The chemical problem at this site on NrdH-redoxin, a protein from FCB group bacteria, is one of mixed surfaces. Greasy and aromatic side chains lie among charges of both signs and stretches of exposed backbone. A binder, here a nanobody, has to cover the nonpolar parts without stranding polar groups away from water.

Target sequence: MKKVTIYSKPDCHLCDIAKERVLNVQKRVPFELEMVDIRGTQVLFDRYCEKIPVVAIDEQEIFVYRVSEKVLEKKLQE

Starting nanobody: QVQLVESGGGLVQPGGSLRLSCAASGFSIRDYAMGWYRQAPGKQRELVARFVSDGFTYYADSVKGRFTISGDNAKNTVYLQMNSLKPEDTAVYYCNALDISDGILESLEPYWGQGTQVTVSS

This is the structural model for those sequences.
């Protein structure tokens, strides 16, 4: 089963939108969802503070700022 | 054709203010992640501020509280308001645009303006 990770932080409107779109895809395609708060470590903050949200599939970063549901669904089925 | 045209640079004394403008054509700034970078002589280009019209801003620590990025969708223009300028802000400032309409990271390609010189000197 694939894992989708959303790198985010609180008070991030784009992150809320991205999560909603990922959850919509999850209604149709099974995967594990992990939410990661980039404030949790300095390594995460340094990597992502300039660009959130980031959405990864099995730790491969696929999307930044916005998520296409059609592309996400296709990538999960590859 | 994507084009970015910067203006508003110049010579200013420490503590002064400047407002940079980046007029975009060939796309709507609503669909792009807009940003300002700067490059001082002998240094690497660094991100100063990032703006996405539907809810993201980022500022480098060195400019927080002094610089403000904003966008005007009707004029298709992004601004950088620079207050309390310091000699270390001296650099060429570049407007940058990334097409984020579908958010696909591997297909992003940055577009750059020509740059505008900001010089802060006593």
């Amino acid at each position: 089963m694939k894992k989708v990770t959303i790198y985010s932080k609180p008070d991030c409107h784009l992150c809320d939108i991205a999560k909603e779109r990922v959850l919509n895809v999850q209604k149709r395609v099974p995967f594990e969802l992990e939410m990661v708060d980039i404030r949790g470590t300095q390594v995460l903050f340094d990597r992502y503070c300039e660009k959130i949200p980031v959405v990864a599939i099995d730790e491969q970063e696929i999307f930044v700022y916005r998520v296409s549901e059609k592309v996400l669904e296709k990538k999960l089925q590859e | 054709q994507v084009q970015l045209v910067e203006s508003g640079g110049g010579l200013v004394q420490p503590g002064g203010s400047l407002r940079l403008s980046c007029a975009a054509s060939g796309f709507s700034i609503r669909d792009y992640a807009m940003g300002w970078y700067r490059q001082a002589p002998g240094k690497q280009r660094e991100l100063v501020a990032r703006f996405v019209s539907d809810g993201f801003t980022y500022y480098a620590d060195s400019v927080k509280g002094r610089f403000t990025i904003s966008g005007d969708n009707a004029k298709n223009t992004v601004y950088l308001q620079m207050n309390s300028l310091k000699p270390e802000d001296t650099a060429v400032y570049y407007c940058n645009a990334l097409d984020i309409s579908d958010g696909i990271l591997e297909s992003l390609e940055p577009y750059w303006g020509q740059g505008t010189q900001v010089t802060v000197s006593s």

Residues are numbered sequentially along each chain, not by an antibody scheme. All structures and outcomes here come from computation, not experiment. Every substitution is in the binder, and each trial is compared with the parent, the best design up to that point.

Q: Phe56 in CDR2 lies against target Leu14, Glu50, Ile52 and Tyr65, while Leu108 in CDR3 grazes target Val64. What do Phe56Tyr and Leu108Phe do together?

A: The variant is inferior by the score. Phe108 rests on target Val64, but Tyr56 loses target Glu50, and binder Arg50 replaces binder Val52 against target Tyr65. The added hydroxyl may disturb the fit, though either substitution could be responsible.

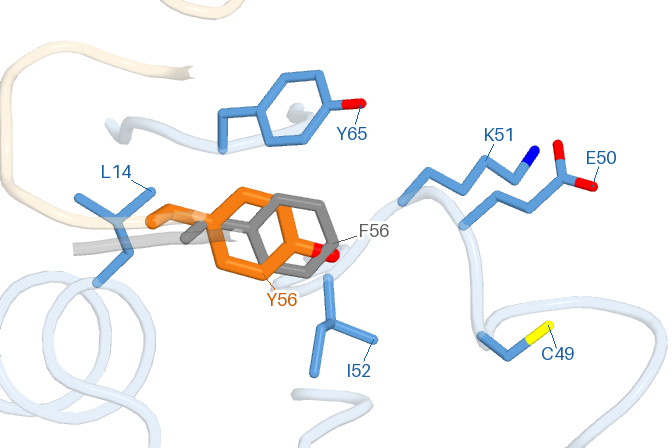
Phe56Tyr, with the old side chain gray, the new one orange, and target residues including Leu14, Glu50, Ile52 and Tyr65 blue. Here and below, any dashes link polar atoms that lie close in one sampled model; the text follows the consensus of the predictions, so the two can differ.

Q: Ile100 in CDR3 contacts target Tyr65 and Arg66. What if Phe56Tyr is paired with Ile100Val?

A: This pair is also inferior. Val100 keeps both partners, while Tyr56 trades packing against target Glu50 for a hydrogen bond to its backbone. That bond may not repay the cost of taking a hydroxyl out of water, or valine may be too small.

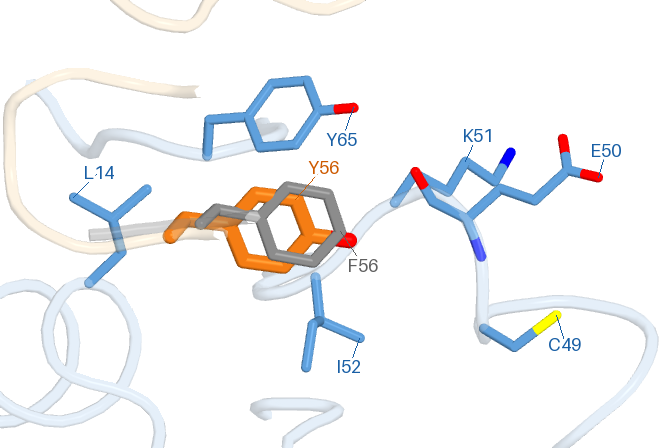
Phe56Tyr among target Leu14, Glu50, Ile52 and Tyr65.

Q: Ser101 in CDR3 only brushes target Arg66. How does Ser101Thr fare?

A: It is superior by the score and becomes the parent. Thr101 is just as marginal a contact, so the interface offers no explanation. Its branched side chain might steady the loop.

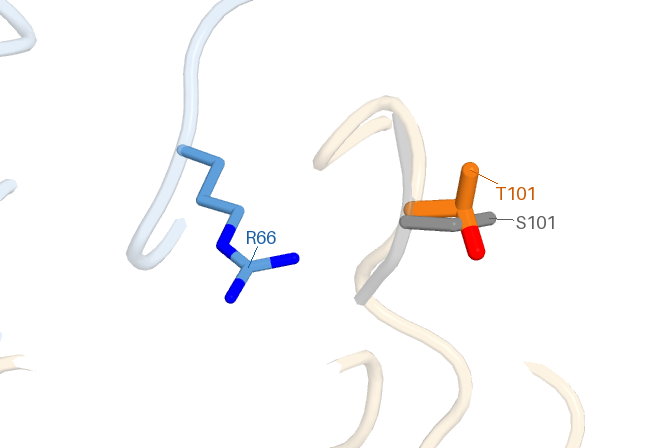
Ser101Thr near target Arg66.

Q: Ile104 in CDR3 sits on target Phe63 and Val71. What follows from Ile104Phe together with Phe56Leu, at the CDR2 ring?

A: The result is far inferior. Phe104 additionally reaches target Ile62 and Lys75, and binder Asp102 gains a backbone hydrogen bond with target Ser68. Leu56, however, lets go of target Glu50 and Ile52. Losing the broad ring plausibly outweighs those gains, although Phe104 could also be too bulky.

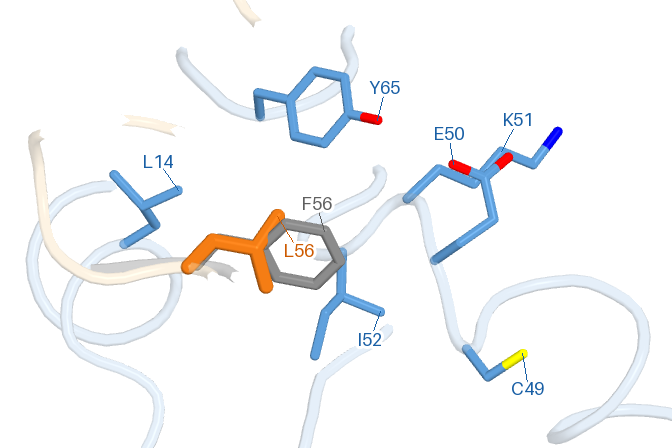
Phe56Leu with target Leu14, Glu50, Ile52 and Tyr65.

Q: Binder Ile100 presents hydrocarbon to target Tyr65 and Arg66. What is the effect of Ile100Gln?

A: By the score, it is far inferior. Gln100 keeps only Tyr65. Binder Ser53 gains a backbone hydrogen bond to target Arg66, but binder Asp31 loses its salt bridge to that arginine and binder Asp54 leaves target Leu14. Isoleucine probably helps hold the arginine in place.

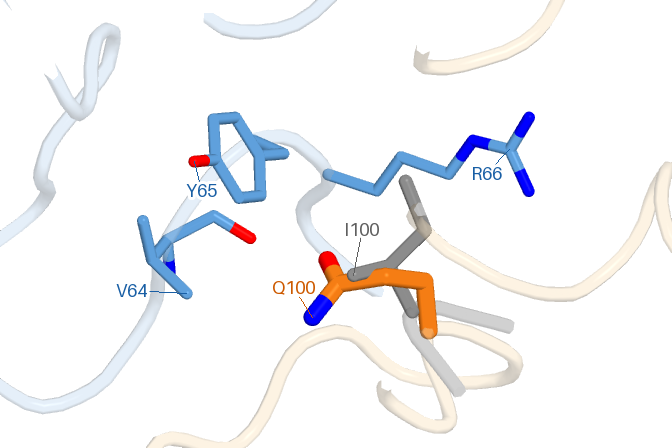
Ile100Gln beside target Val64, Tyr65 and Arg66.

Q: In CDR2, Val52 touches target Leu14 and Tyr65, and Tyr58 covers target Cys49 and Glu50. What comes of Val52Ser with Tyr58Phe?

A: The combination is inferior by a wide margin. Phe58 retains both contacts, and binder Arg50 now packs against and hydrogen-bonds to target Tyr65. Ser52 loses that tyrosine and scarcely reaches target Leu14, which suggests a gap in the nonpolar packing.

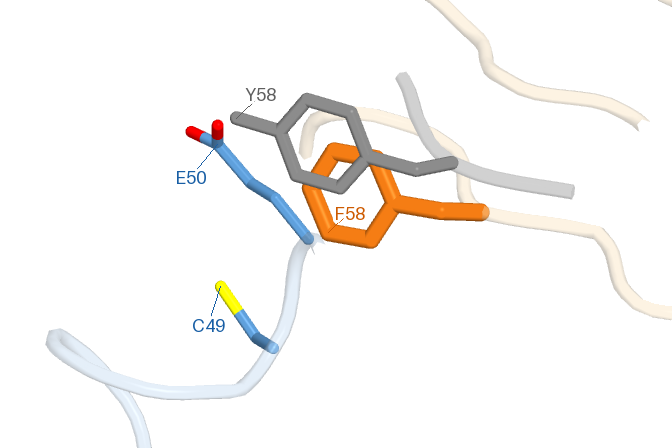
Tyr58Phe next to target Cys49 and Glu50.

Q: Ala33 in CDR1 rests against target Tyr65. How does Ala33Val compare?

A: Valine is inferior by the score. It still meets Tyr65, and binder Arg50 gains polar bonds to target Glu50 and Tyr65, but binder Asp54 loses target Leu14. The extra bulk may nudge a close fit out of register.

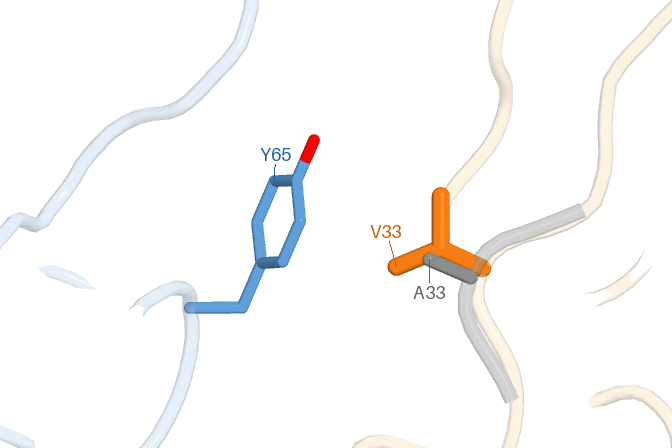
Ala33Val at target Tyr65.

Q: Asp54 in CDR2 touches target Leu14 and forms a salt bridge with target Arg66, and binder Leu108 now lies on target Val64. What about Asp54Glu plus Leu108Met?

A: The pair proves superior, and both substitutions carry forward. The partners are unchanged. Longer glutamate may reach the arginine more comfortably, or flexible methionine may settle better on the valine; the trial cannot separate the two.

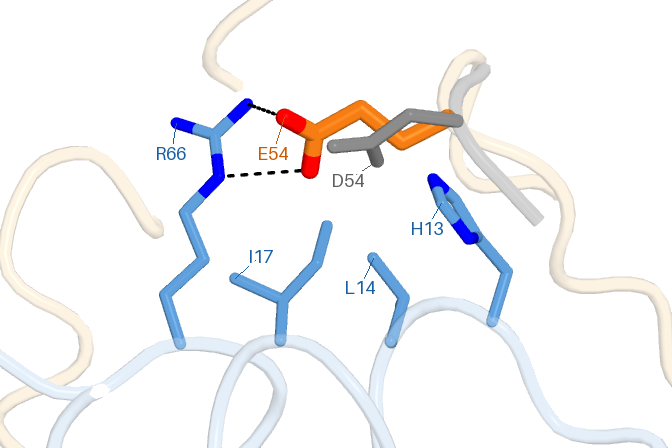
Asp54Glu with target His13, Leu14, Ile17 and Arg66.

Q: What does Tyr58Phe do alone, at the ring covering target Cys49 and Glu50?

A: The score is about level, and the parent stays. Phe58 holds both contacts, so the hydroxyl seems dispensable. This points to Val52Ser as the likely cause of the earlier pair's large drop.

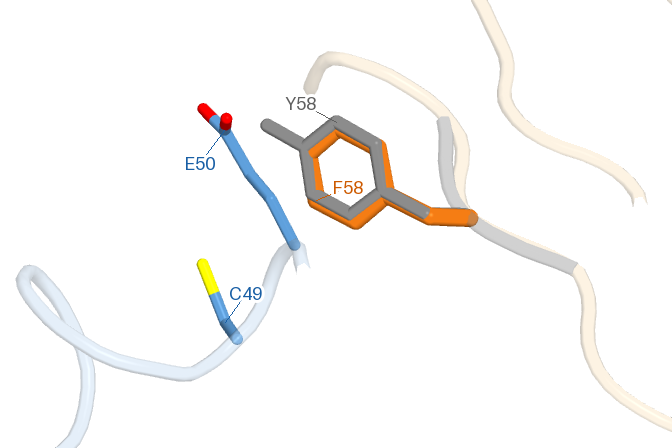
Tyr58Phe alongside target Cys49 and Glu50.

Q: Binder Ala33 meets target Tyr65, and binder Glu54 meets target Leu14 and Arg66. What happens with Ala33Leu and Glu54Met?

A: The design is far inferior. No reliable bound arrangement emerges, so new contacts cannot be described. Crowding at position 33 would agree with the valine result, and methionine cannot form a salt bridge, but both reasons are inferences.

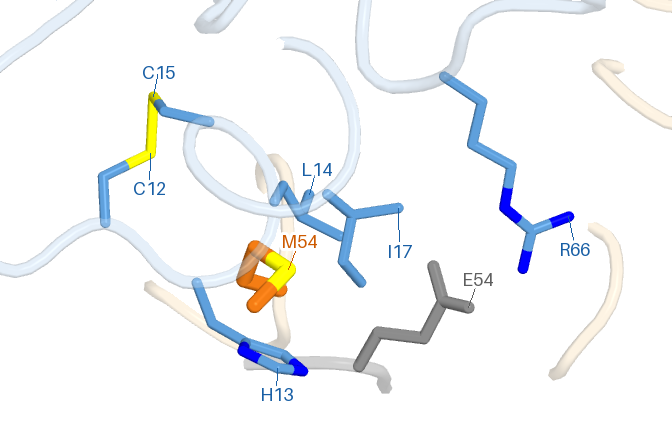
Glu54Met, laid onto the earlier design's pose, near target His13, Leu14 and Arg66.

Q: Leu98 in CDR3 has no lasting contact with the target. Does Leu98Ile matter?

A: It is roughly equivalent by the score and is not kept. Ile98 also stays off the target. Binder Glu54 loses its contacts with target Leu14 and Arg66, a caution against reading too much into any one modelled interaction.

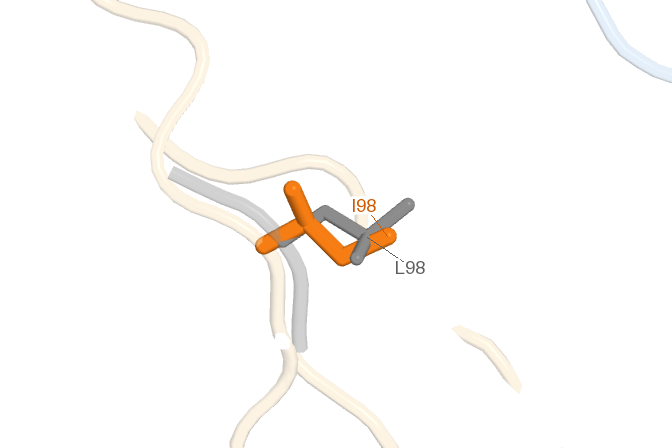
Leu98Ile, with no target residue close enough to draw.

Q: Binder Val52 nestles against target Leu14 and Tyr65. How does Val52Lys turn out?

A: Lysine is far inferior. It keeps Leu14, loses Tyr65 and brings a positive charge close to target Arg66. Binder Arg30 loses its backbone hydrogen bond to that arginine, and binder Glu54 leaves Leu14. Repulsion probably compounds the loss of nonpolar packing seen with serine.

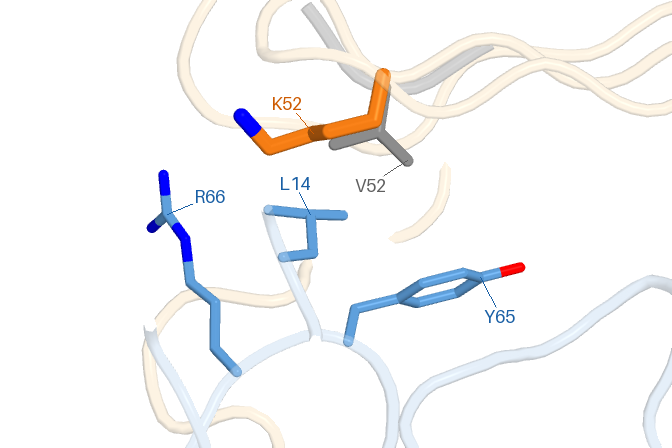
Val52Lys among target Leu14, Tyr65 and Arg66.

Q: Binder Tyr58 spans target Cys49 and Glu50. What is the result of Tyr58Asn?

A: The score ranks it inferior. Asn58 holds only Glu50, while binder Arg50 gains a hydrogen bond to target Tyr65. Since phenylalanine is tolerated, the ring's broad surface appears to be what counts.

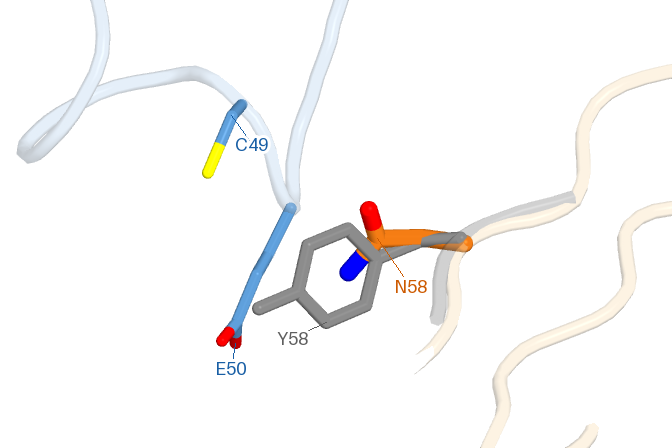
Tyr58Asn beside target Cys49 and Glu50.

Q: Ser53 in CDR2 makes no consistent target contact, whereas binder Ile104 touches target Phe63 and Val71. What do Ser53Leu and Ile104Val bring?

A: Together they are superior, giving a new parent. Val104 keeps both partners and Leu53 gains none, so the contacts leave the gain unexplained. A neater fit at 104 or a change in CDR2 shape is possible.

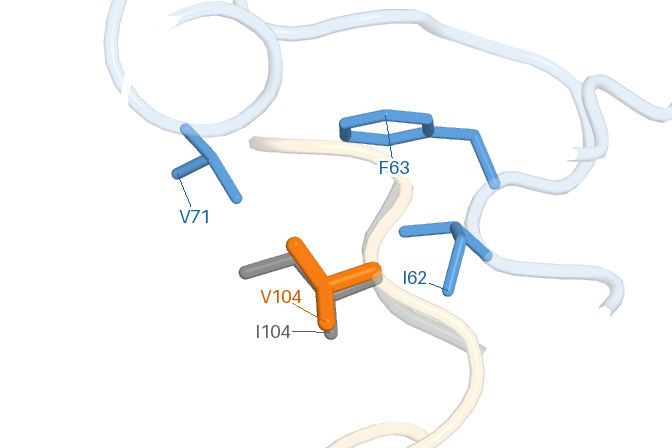
Ile104Val with target Ile62, Phe63 and Val71.

Q: In this parent, Asp102 in CDR3 shares a backbone hydrogen bond with target Ser68. How does Asp102His do?

A: It comes out inferior. His102 loses the bond and merely skims target Phe63, Arg66, Val67 and Ser68, although binder Met108 picks up target Tyr65. Aspartate may favor the loop shape that aligns the backbones.

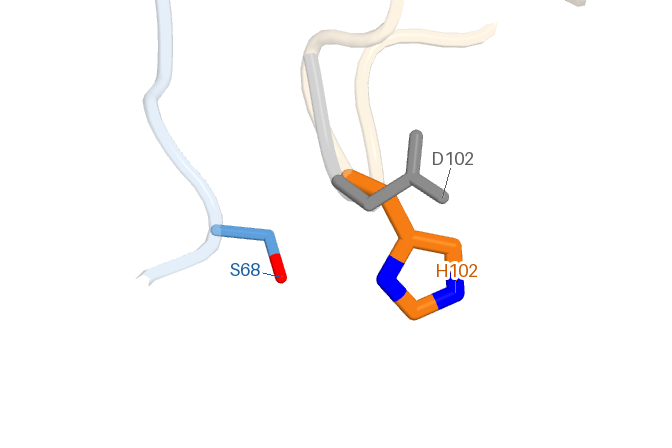
Asp102His near target Ser68.

Q: Binder Ile100 now adds a backbone hydrogen bond to its packing on target Arg66. Leu105 in CDR3 touches target Glu61 and Val64 and pairs its backbone with target Ile62. What follows from Ile100Val with Leu105Pro?

A: A far inferior design results. Pro105 only rests against Ile62, and Val100 keeps its packing but loses its hydrogen bond. Binder Asp31 and Glu54 lose their salt bridges to Arg66, and Glu54 leaves target Leu14. Proline has no amide hydrogen to donate, which likely breaks the backbone pairing, but valine may share the blame.

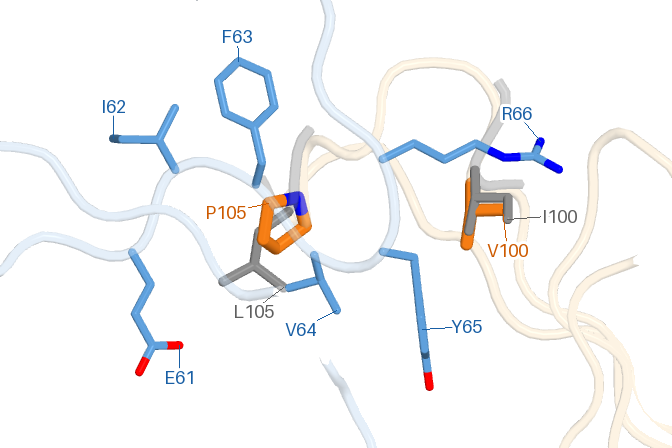
Leu105Pro and Ile100Val along target Glu61 through Arg66.

Q: Gly103 in CDR3 bonds backbone to backbone with target Val64. What does Gly103Ile do?

A: By the score it is far inferior, and the binder cannot be placed with confidence. Glycine probably allows a close approach or a backbone bend that a bulky, branched residue cannot match.

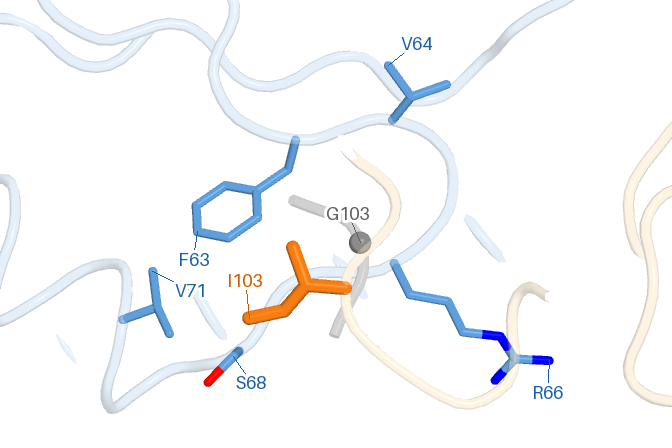
Gly103Ile amid target Phe63, Val64, Arg66, Ser68 and Val71.

Q: Binder Ile100 engages target Tyr65 and Arg66, and binder Val104 engages target Phe63 and Val71. What if Ile100Val and Val104Ile exchange their side chains?

A: The exchange is far inferior. Both positions keep their packing, but target Arg66 loses its bonds to binder residues 100, 31 and 54, and binder Glu54 leaves target Leu14. The same losses accompany Ile100Val in the proline trial, which implicates it, though it is never tested alone.

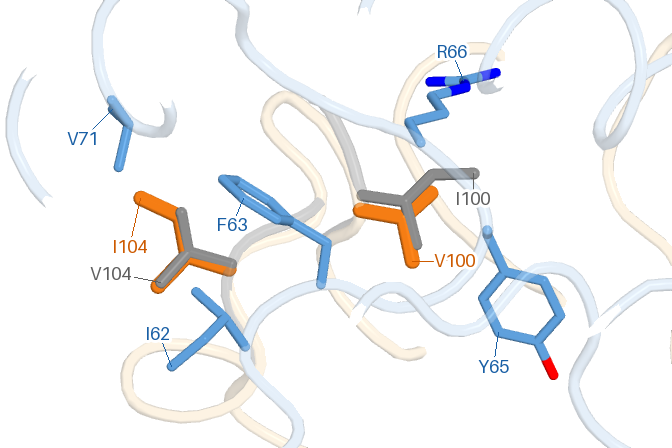
Val104Ile and Ile100Val with target Phe63, Tyr65, Arg66 and Val71.

The best design overall carries Ser53Leu, Asp54Glu, Ser101Thr, Ile104Val and Leu108Met. It is far superior to the start by the score, and its interface is predicted with confidence.

Final sequence: QVQLVESGGGLVQPGGSLRLSCAASGFSIRDYAMGWYRQAPGKQRELVARFVLEGFTYYADSVKGRFTISGDNAKNTVYLQMNSLKPEDTAVYYCNALDITDGVLESMEPYWGQGTQVTVSS

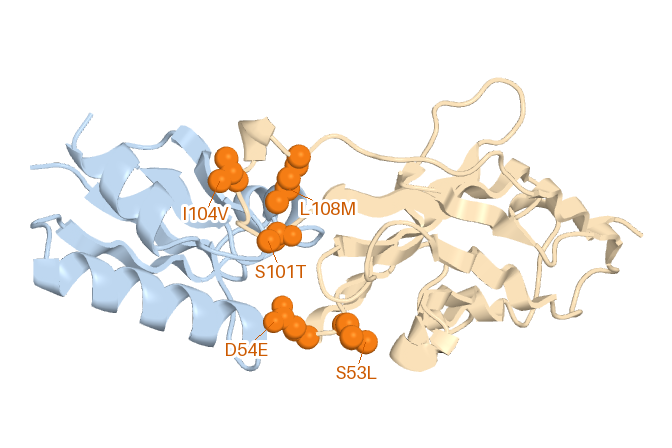
The whole final complex, target pale blue and binder pale orange, with side chains that differ from the start as orange spheres.

The predictions favor snug nonpolar cover over target Leu14 and Tyr65, supplied by a small Ala33, a compact Val52 and an aromatic Phe56. Binder position 58 does best with a ring over target Cys49 and Glu50, with or without a hydroxyl. Around target Arg66, they favor isoleucine at binder position 100 and acids at 31 and 54.

They also favor backbone pairing of binder Asp102, Gly103 and Leu105 with target Ser68, Val64 and Ile62, supported by moderately sized nonpolar side chains at binder positions 104 and 108. They argue against bulk at 33 or 103, polar or positive residues at 52, glutamine at 100, and probably valine at 100 or proline at 105. Added contacts alone do not raise predicted binding here; the gains come with substitutions that preserve the existing network.